User: The target is arsenate reductase from Streptomyces, and the binder is an 83-residue minibinder.

Target sequence: MEDGFSRTVGGMEIWINPACSKCRSAIELLDAEGADYTVRRYLEDVPSEDEIRDVLERLGLEPWDITRTQEAVAKELGVKEWPRDESSRDRWVKALAEHPKLIQRPIITADDGTAVVGRTDEAVRDAASRVES

Starting design: NFMSKELRKKYEKLKKILRKKMKDASKKELDELFDLIEEFLYYSDVAEDPEKYSVVWDRIEDYQDKFEAEVGSMDRLFDEVMD

Here is the predicted structure of the unmutated complex.
């Protein structure tokens, strides 16, 4: 098998939940633009804590900025009561890794290594425009 | 109506805040959003049906996305107002 191939640096990656309409819209737009990207089905191929930290750095965001706090598991964990500060950052990251339904989607890592949360056509097109020079 | 007195007070406060913030939204858009929030509160607080209120929340997120500059995070607003 296959695996003569691995994903190379410089390609777009998009974290997808196929049940989410914003994820489907993002894929439709990327396909219409002729973009090259790889798909990560993050509810099946769950990101590690380190992968989440890496994506947050590329987003320029904190873990609480991408946590869907109205999900049932967020309510069960009581995340709305958690501090949103440096000392709590690891706790939030651990929750996202253990409960990937909490992760806001889609997340698009652009060709230049930055990332966006692609919930509007504008954000998706912006990500597609960010090419390595 | 399914709302307790306490829940109704919080819901009315949330609606007042959203009316002030969402100046670019039409009356129809605001009414639709408020209906979705009421449905969300029913499934989250009364029926306790996570599958259904998760679906309703996705629809509420569409309004967050469309009016992001005015509203910011709907999650944060709910956490602050509705507890």
């Amino acid at each position: 098998m296959e695996d003569g191939f691995s994903r190379t640096v410089g390609g777009m990656e998009i974290w997808i939940n196929p049940a989410c309409s914003k994820c489907r819209s993002a894929i439709e737009l990327l396909d219409a633009e002729g973009a090259d990207y790889t798909v990560r089905r993050y509810l099946e191929d769950v990101p590690s804590e380190d992968e989440i930290r890496d994506v947050l750095e590329r987003l320029g965001l904190e873990p609480w900025d991408i946590t869907r706090t109205q999900e049932a598991v967020a309510k069960e964990l009581g995340v709305k009561e958690w501090p949103r500060d440096e000392s709590s950052r690891d706790r939030w990251v651990k929750a996202l890794a253990e409960h990937p339904k909490l992760i806001q989607r889609p997340i698009i890592t652009a060709d230049d290594g930055t990332a966006v949360v692609g919930r509007t056509d504008e954000a998706v097109r912006d990500a597609a425009s960010r090419v390595e020079s | 109506n399914f709302m307790s007195k306490e829940l109704r007070k919080k819901y009315e406060k949330l609606k007042k805040i959203l009316r002030k913030k969402m100046k670019d939204a039409s009356k129809k858009e605001l009414d639709e959003l408020f209906d979705l929030i009421e449905e969300f509160l029913y499934y989250s607080d009364v029926a306790e049906d996570p599958e259904k209120y998760s679906v309703v929340w996705d629809r509420i997120e569409d309004y967050q996305d469309k009016f992001e500059a005015e509203v910011g995070s709907m999650d944060r607003l709910f956490d602050e107002v509705m507890d």

How does this design sit?

Model: It binds through helices 2 to 4. Its Phe40, Trp57 and Phe78 gather around Gln70 in a target loop. Its Asp58, Glu61, Asp62 and Asp65 face a basic patch, the target's Lys22, Arg68, Arg105 and Arg119, while its Asp79 reaches target Thr69, Gln70 and Arg84. All structures and effects on binding here are a model's predictions, untested by any assay.

User: What does the binder replacement Glu61Gln do in helix 3?

Model: The mutant is expected to be a stronger binder and becomes the running best. Glu61 forms salt bridges with target Arg68, Arg105 and Arg119 and a hydrogen bond to Gln104. The neutral amide gives up the bridges and hydrogen-bonds to Arg68 and Gln104. Contacts alone don't explain the gain, though burying an amide may cost less than burying a charge.

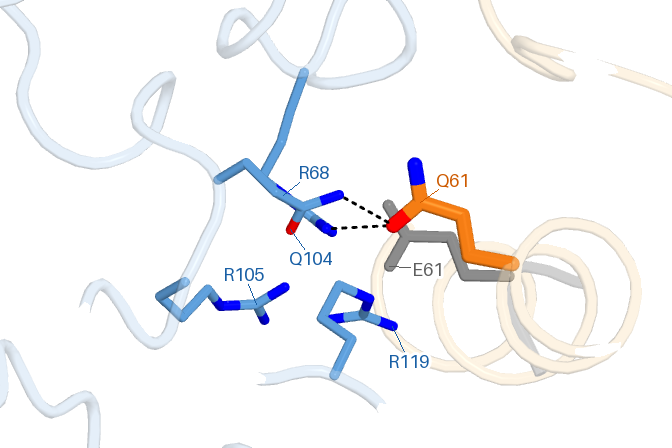
Glu61Gln near target Arg68, Gln104, Arg105 and Arg119, with the old side chain gray, the new one orange and target residues blue. The close-ups each come from a single predicted structure, whose polar contacts are dashed; the text counts only contacts that most of the models share.

User: And Tyr53Gln with Val55Ala, in the same helix?

Model: The predicted effect is positive, so both are kept. Like the tyrosine, Gln53 rests against target Ala72, but its amide adds a hydrogen bond to the backbone of target Gln70. Position 55 has no lasting contact either way. The new bond may help, but neither replacement is tried alone.

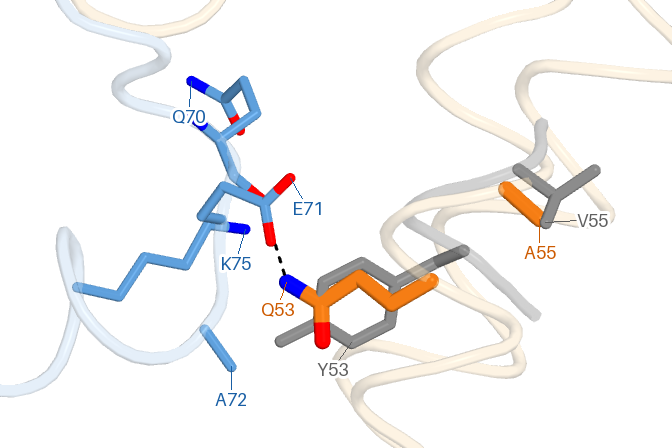
Tyr53Gln and Val55Ala, with target Gln70, Glu71, Ala72 and Lys75.

User: What about Gln61Glu with Asp65Ala?

Model: This mutant scores below the running best. Glu61 regains salt bridges to target Arg68 and Arg105 but loses the bond to Gln104. Ala65 touches target Lys22 and bonds to it through the binder's backbone, yet cannot keep the aspartate's bridge to Arg119. Either change could be responsible.

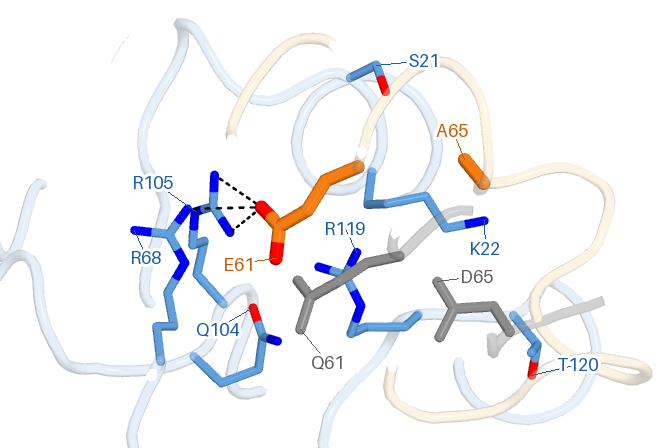
Gln61Glu and Asp65Ala, with target Lys22, Arg68, Gln104, Arg105 and Arg119.

User: How do Ser44Arg in helix 2 and Glu70Gln in helix 3 fare?

Model: A stronger binder is expected, and this pair joins the running best. Ser44 hydrogen-bonds to target Lys75, whereas Arg44 only grazes target Gln70. The binder's own position 70 stays clear of the target. These contacts don't account for the improvement.

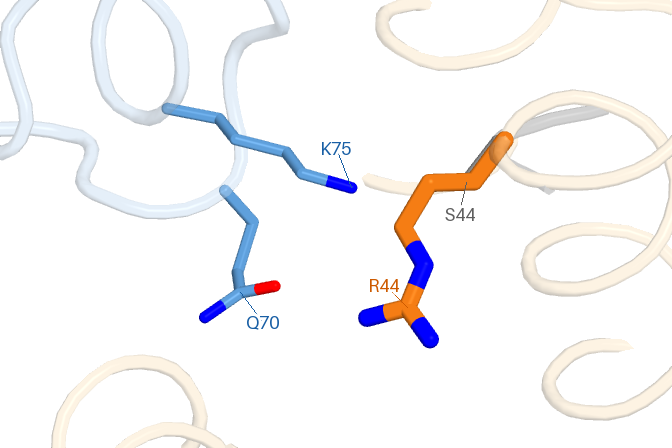
Ser44Arg, with target Gln70 and Lys75.

User: What happens with Ser54Asp and Trp57Phe?

Model: The predicted effect is strongly negative. Ser54 hydrogen-bonds to target Glu71. Asp54 gains a salt bridge to target Lys101 and a bond to the Ala72 backbone, but sets its negative charge against Glu71. The smaller Phe57 still meets target Gln70, while binder Phe40 loses that contact. Repulsion and looser packing are both plausible causes.

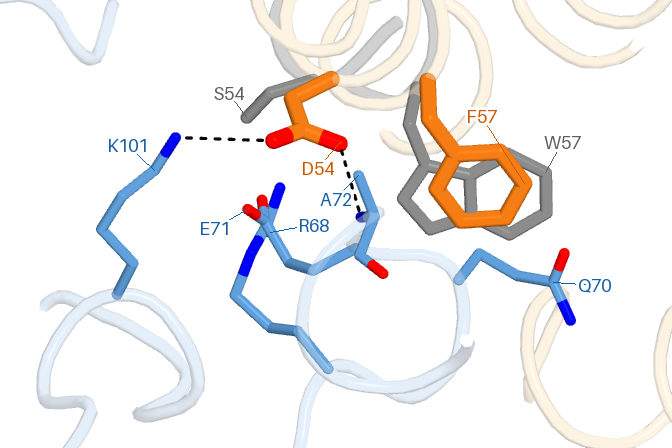
Ser54Asp and Trp57Phe, with target Gln70, Glu71, Ala72 and Lys101.

User: And Phe40Arg with Glu51Trp?

Model: That mutant scores far below the running best. Arg40 keeps the phenylalanine's contact with target Gln70 and adds hydrogen bonds, but brings positive charge near Lys75. Trp51 forfeits the glutamate's salt bridge to target Lys101, and binder Gln53 loses its hold. The added bonds apparently cannot offset all this.

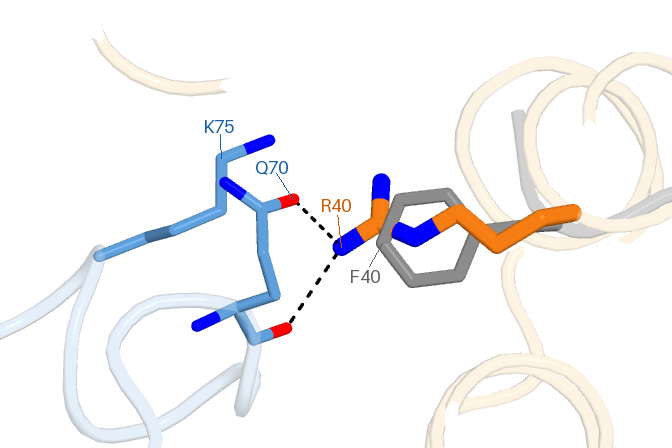
Phe40Arg, with target Gln70 and Lys75.

User: What does Gln61Arg do?

Model: It is expected to be a much weaker binder. The glutamine's hydrogen bonds to target Arg68 and Gln104 vanish, and the arginine lies against Arg119. A long cation probably fits poorly in a patch already rich in arginine.

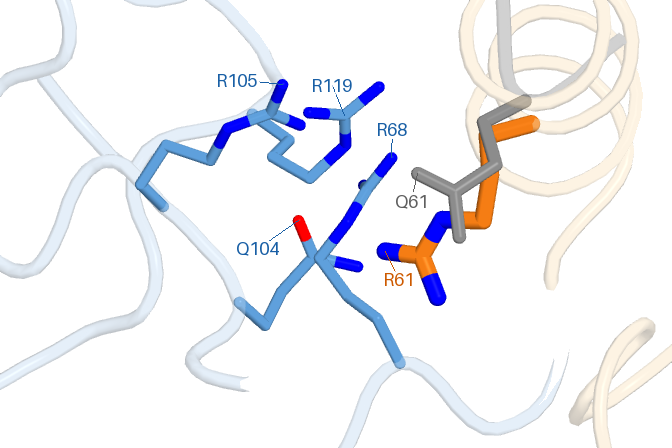
Gln61Arg, with target Arg68, Gln104, Arg105 and Arg119.

User: How about Phe40Ile with Asp83Glu, at the binder's C-terminus?

Model: The pair scores far below the running best. Beforehand, Phe40 lies against target Gln70 and Asp83 forms a salt bridge with Lys80. The mutant cannot be placed reliably, so its contacts are unknown. Isoleucine lacks the flat ring, which may matter, but the two effects can't be separated.

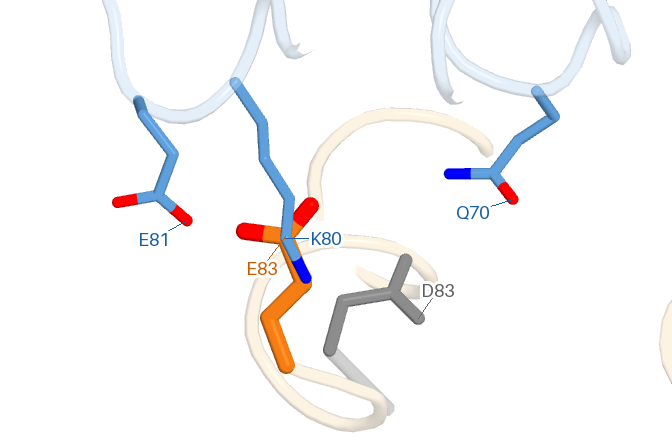
Asp83Glu, with the mutant laid onto the earlier design's pose near target Gln70, Lys80 and Glu81.

User: And Asp65Gln alone?

Model: Its predicted effect is large and negative. In the running best, Asp65 forms salt bridges with target Lys22 and Arg119, whereas Gln65 merely leans on Arg119 and Thr120. This suggests that the charge matters here, consistent with the earlier mutant containing Ala65.

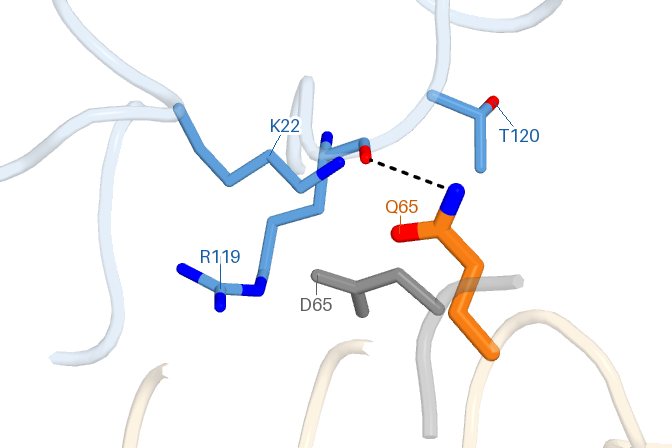
Asp65Gln, with target Lys22, Arg119 and Thr120.

User: What about Pro50Asp in helix 3?

Model: It scores about level with the running best, which stays as it is. Aspartate preserves the proline's contact with target Ala72, though it sits near the similarly charged Glu76. The position seems tolerant.

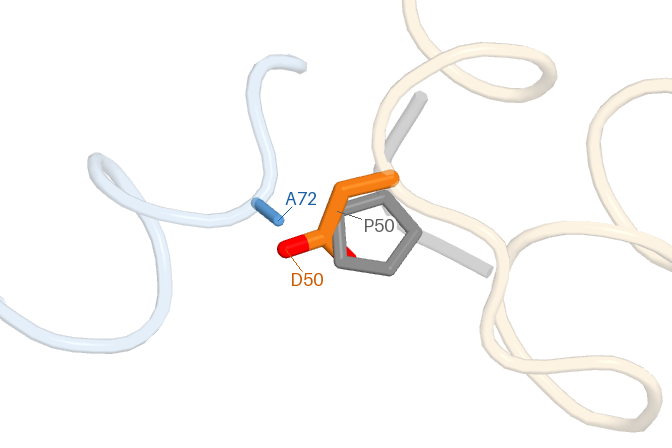
Pro50Asp, with target Ala72.

User: What comes of Gln53Val with Asp62Trp?

Model: Predicted binding is essentially unchanged, and neither is kept. Valine cannot make the glutamine's bond to the target Gln70 backbone and only brushes Ala72. Trp62 settles against target Ser21 and Lys22 and hydrogen-bonds to Ser21, where Asp62 now makes little contact. A loss and a gain may cancel, or both may be minor.

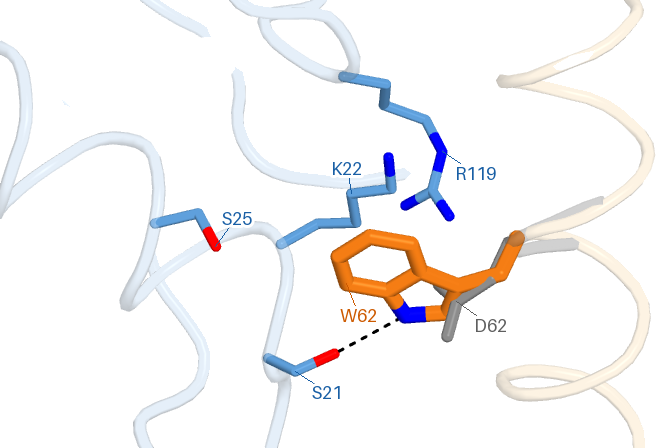
Asp62Trp, with target Ser21, Lys22, Ser25 and Arg119.

User: And Glu68Asp in helix 3 with Phe78Tyr in helix 4?

Model: A much weaker binder is expected. Binder position 68 has no stable contact before or after, and Tyr78 meets target Gln70 as phenylalanine does. Nearby, binder Arg76 and Asp79 lose hold of target Arg84. The added hydroxyl might shift helix 4, but the contacts offer no clear explanation.

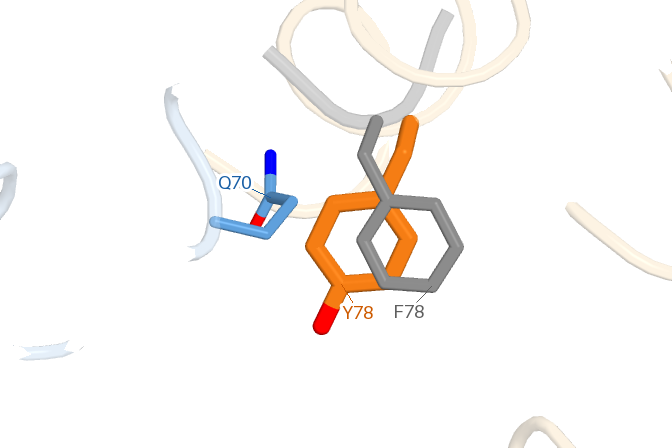
Phe78Tyr, with target Gln70.

User: How does Asp79Leu with Asp83His compare?

Model: It scores well below the running best, by a large margin. Asp79 hydrogen-bonds to target Thr69 and Gln70 and pairs with Arg84, while leucine offers only nonpolar contact with Thr69 and Lys80. His83 stays beside target Lys80, with a backbone hydrogen bond instead of the salt bridge. Removing both acids from this basic surface is a likely cause.

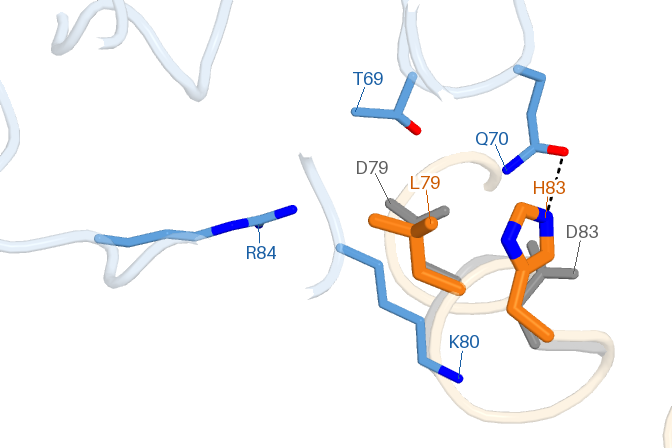
Asp79Leu and Asp83His, with target Thr69, Gln70, Lys80 and Arg84.

User: What about Phe40Trp with Asp58Gln?

Model: The predicted effect is sharply negative, and no trustworthy binding position emerges. The mutant enlarges the ring that meets target Gln70 and removes the charge that pairs with Arg68 and Arg105. Crowding or lost salt bridges could each be to blame.

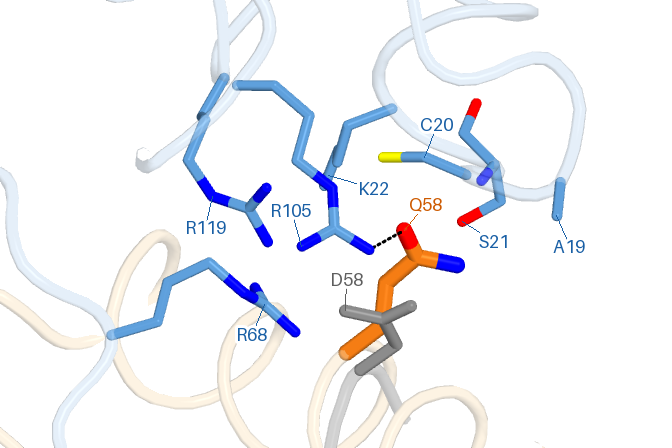
Asp58Gln, with target Lys22, Arg68, Arg105 and Arg119.

User: And Gln61Ile with Asp75Glu in helix 4?

Model: This is expected to be a far weaker binder. Isoleucine touches target Arg119 but has no polar group to keep the bonds to Arg68 and Gln104. The longer Glu75 lies against target Arg68, losing the aspartate's bond to the Thr69 backbone. Both give up hydrogen bonds for simple contact, which may explain the drop.

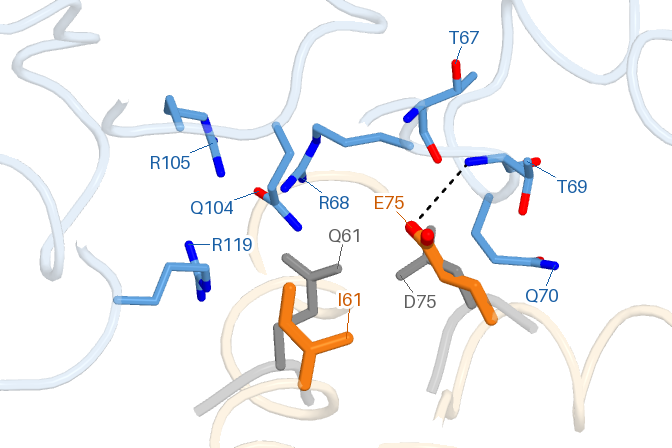
Gln61Ile and Asp75Glu, with target Arg68, Thr69, Gln104 and Arg119.

User: What do Glu51Asp and Gln53Lys do?

Model: Together they score far below the running best. The shorter Asp51 hardly reaches target Lys101, so that salt bridge goes. Lys53 keeps the bond to the target Gln70 backbone, but both it and binder Pro50 lose contact with Ala72. This end of helix 3 may be less well anchored.

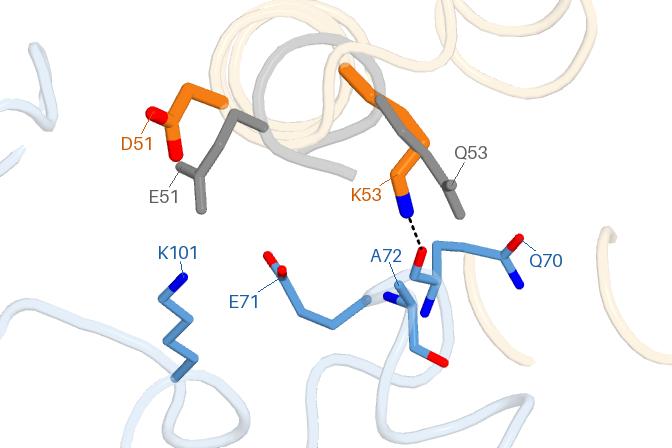
Glu51Asp and Gln53Lys, with target Gln70, Ala72 and Lys101.

User: How about Phe40Leu with Phe78Tyr?

Model: Here the predicted effect is heavily negative. Both phenylalanines originally meet target Gln70, and the mutant's placement is too uncertain to read new contacts. Changing both may disrupt the aromatic cluster, though neither is tested alone.

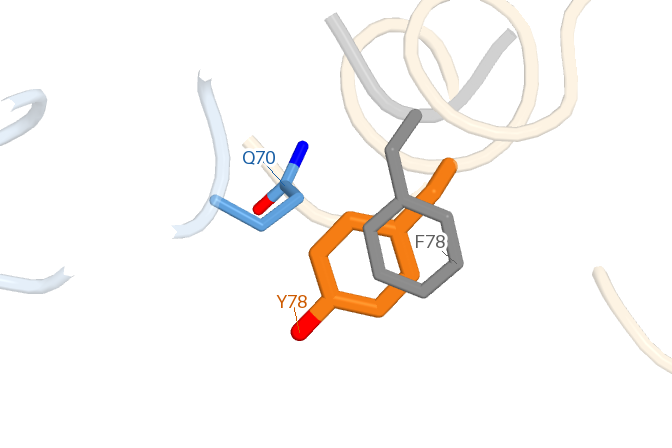
Phe78Tyr, with target Gln70.

User: And Asp62Pro?

Model: It is expected to be a much weaker binder. Asp62 only skims target Ser21, Lys22 and Arg119, and proline skims Lys22, but neighboring binder Gln61 loses its bond to target Arg68. Since the mutant with Trp62 holds level, the likely problem is proline distorting helix 3, as it lacks the backbone NH a helix needs.

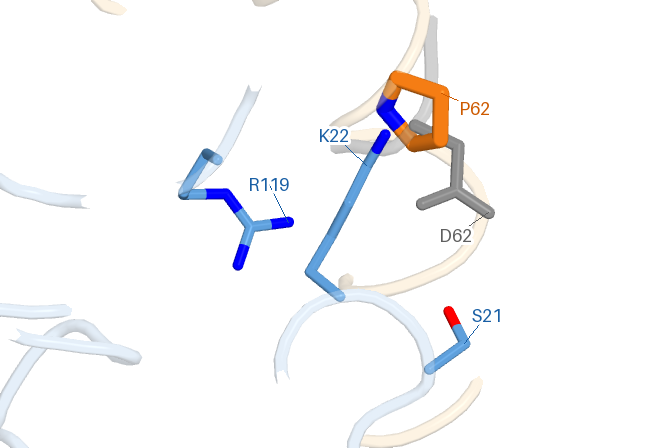
Asp62Pro, with target Ser21, Lys22 and Arg119.

User: What happens with Pro50Arg and Asp83Gln?

Model: The predicted effect is about neutral, leaving the running best in place. Arg50 still contacts target Ala72 and adds a salt bridge to Glu76, while Gln83 gives up the bridge to Lys80. These may offset each other, or both positions may matter little.

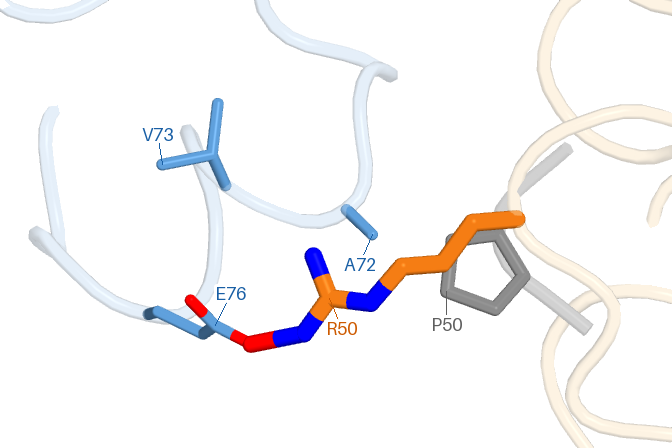
Pro50Arg, with target Ala72, Val73 and Glu76.

User: Which design comes out best overall?

Model: The one carrying Ser44Arg, Tyr53Gln, Val55Ala, Glu61Gln and Glu70Gln. It scores far above the starting design, and its interface is predicted with confidence.

Final design: NFMSKELRKKYEKLKKILRKKMKDASKKELDELFDLIEEFLYYRDVAEDPEKQSAVWDRIQDYQDKFEAQVGSMDRLFDEVMD

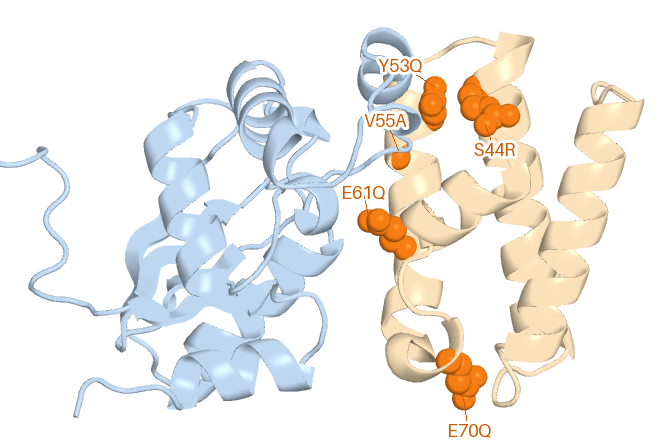
The whole final complex, with the target pale blue, the binder pale orange and side chains that differ from the start as orange spheres.

User: So what does this target want from a binder?

Model: The predictions favor aromatic packing around target Gln70, supplied by binder Phe40, Trp57 and Phe78. Every mutant altering these scores far lower, although each also carries another replacement.

Against the target's basic patch, they favor an acid at binder position 65 and a neutral amide at 61, the preferences best supported by single replacements. Paired changes also argue for keeping binder Asp58 by target Arg68 and Arg105, Glu51 by Lys101, Ser54 by Glu71, Asp75 by Thr69 and Asp79 by Arg84. Glutamine suits binder position 53, though it may not be essential, and positions 50, 62 and 83 appear to allow some variety.

The predictions disfavor arginine at 61, a neutral side chain at 65 and proline at 62. Less certainly, they warn against an acid at 54, a base at 40, and nonpolar side chains in place of the hydrogen-bonding ones at 61 and 79.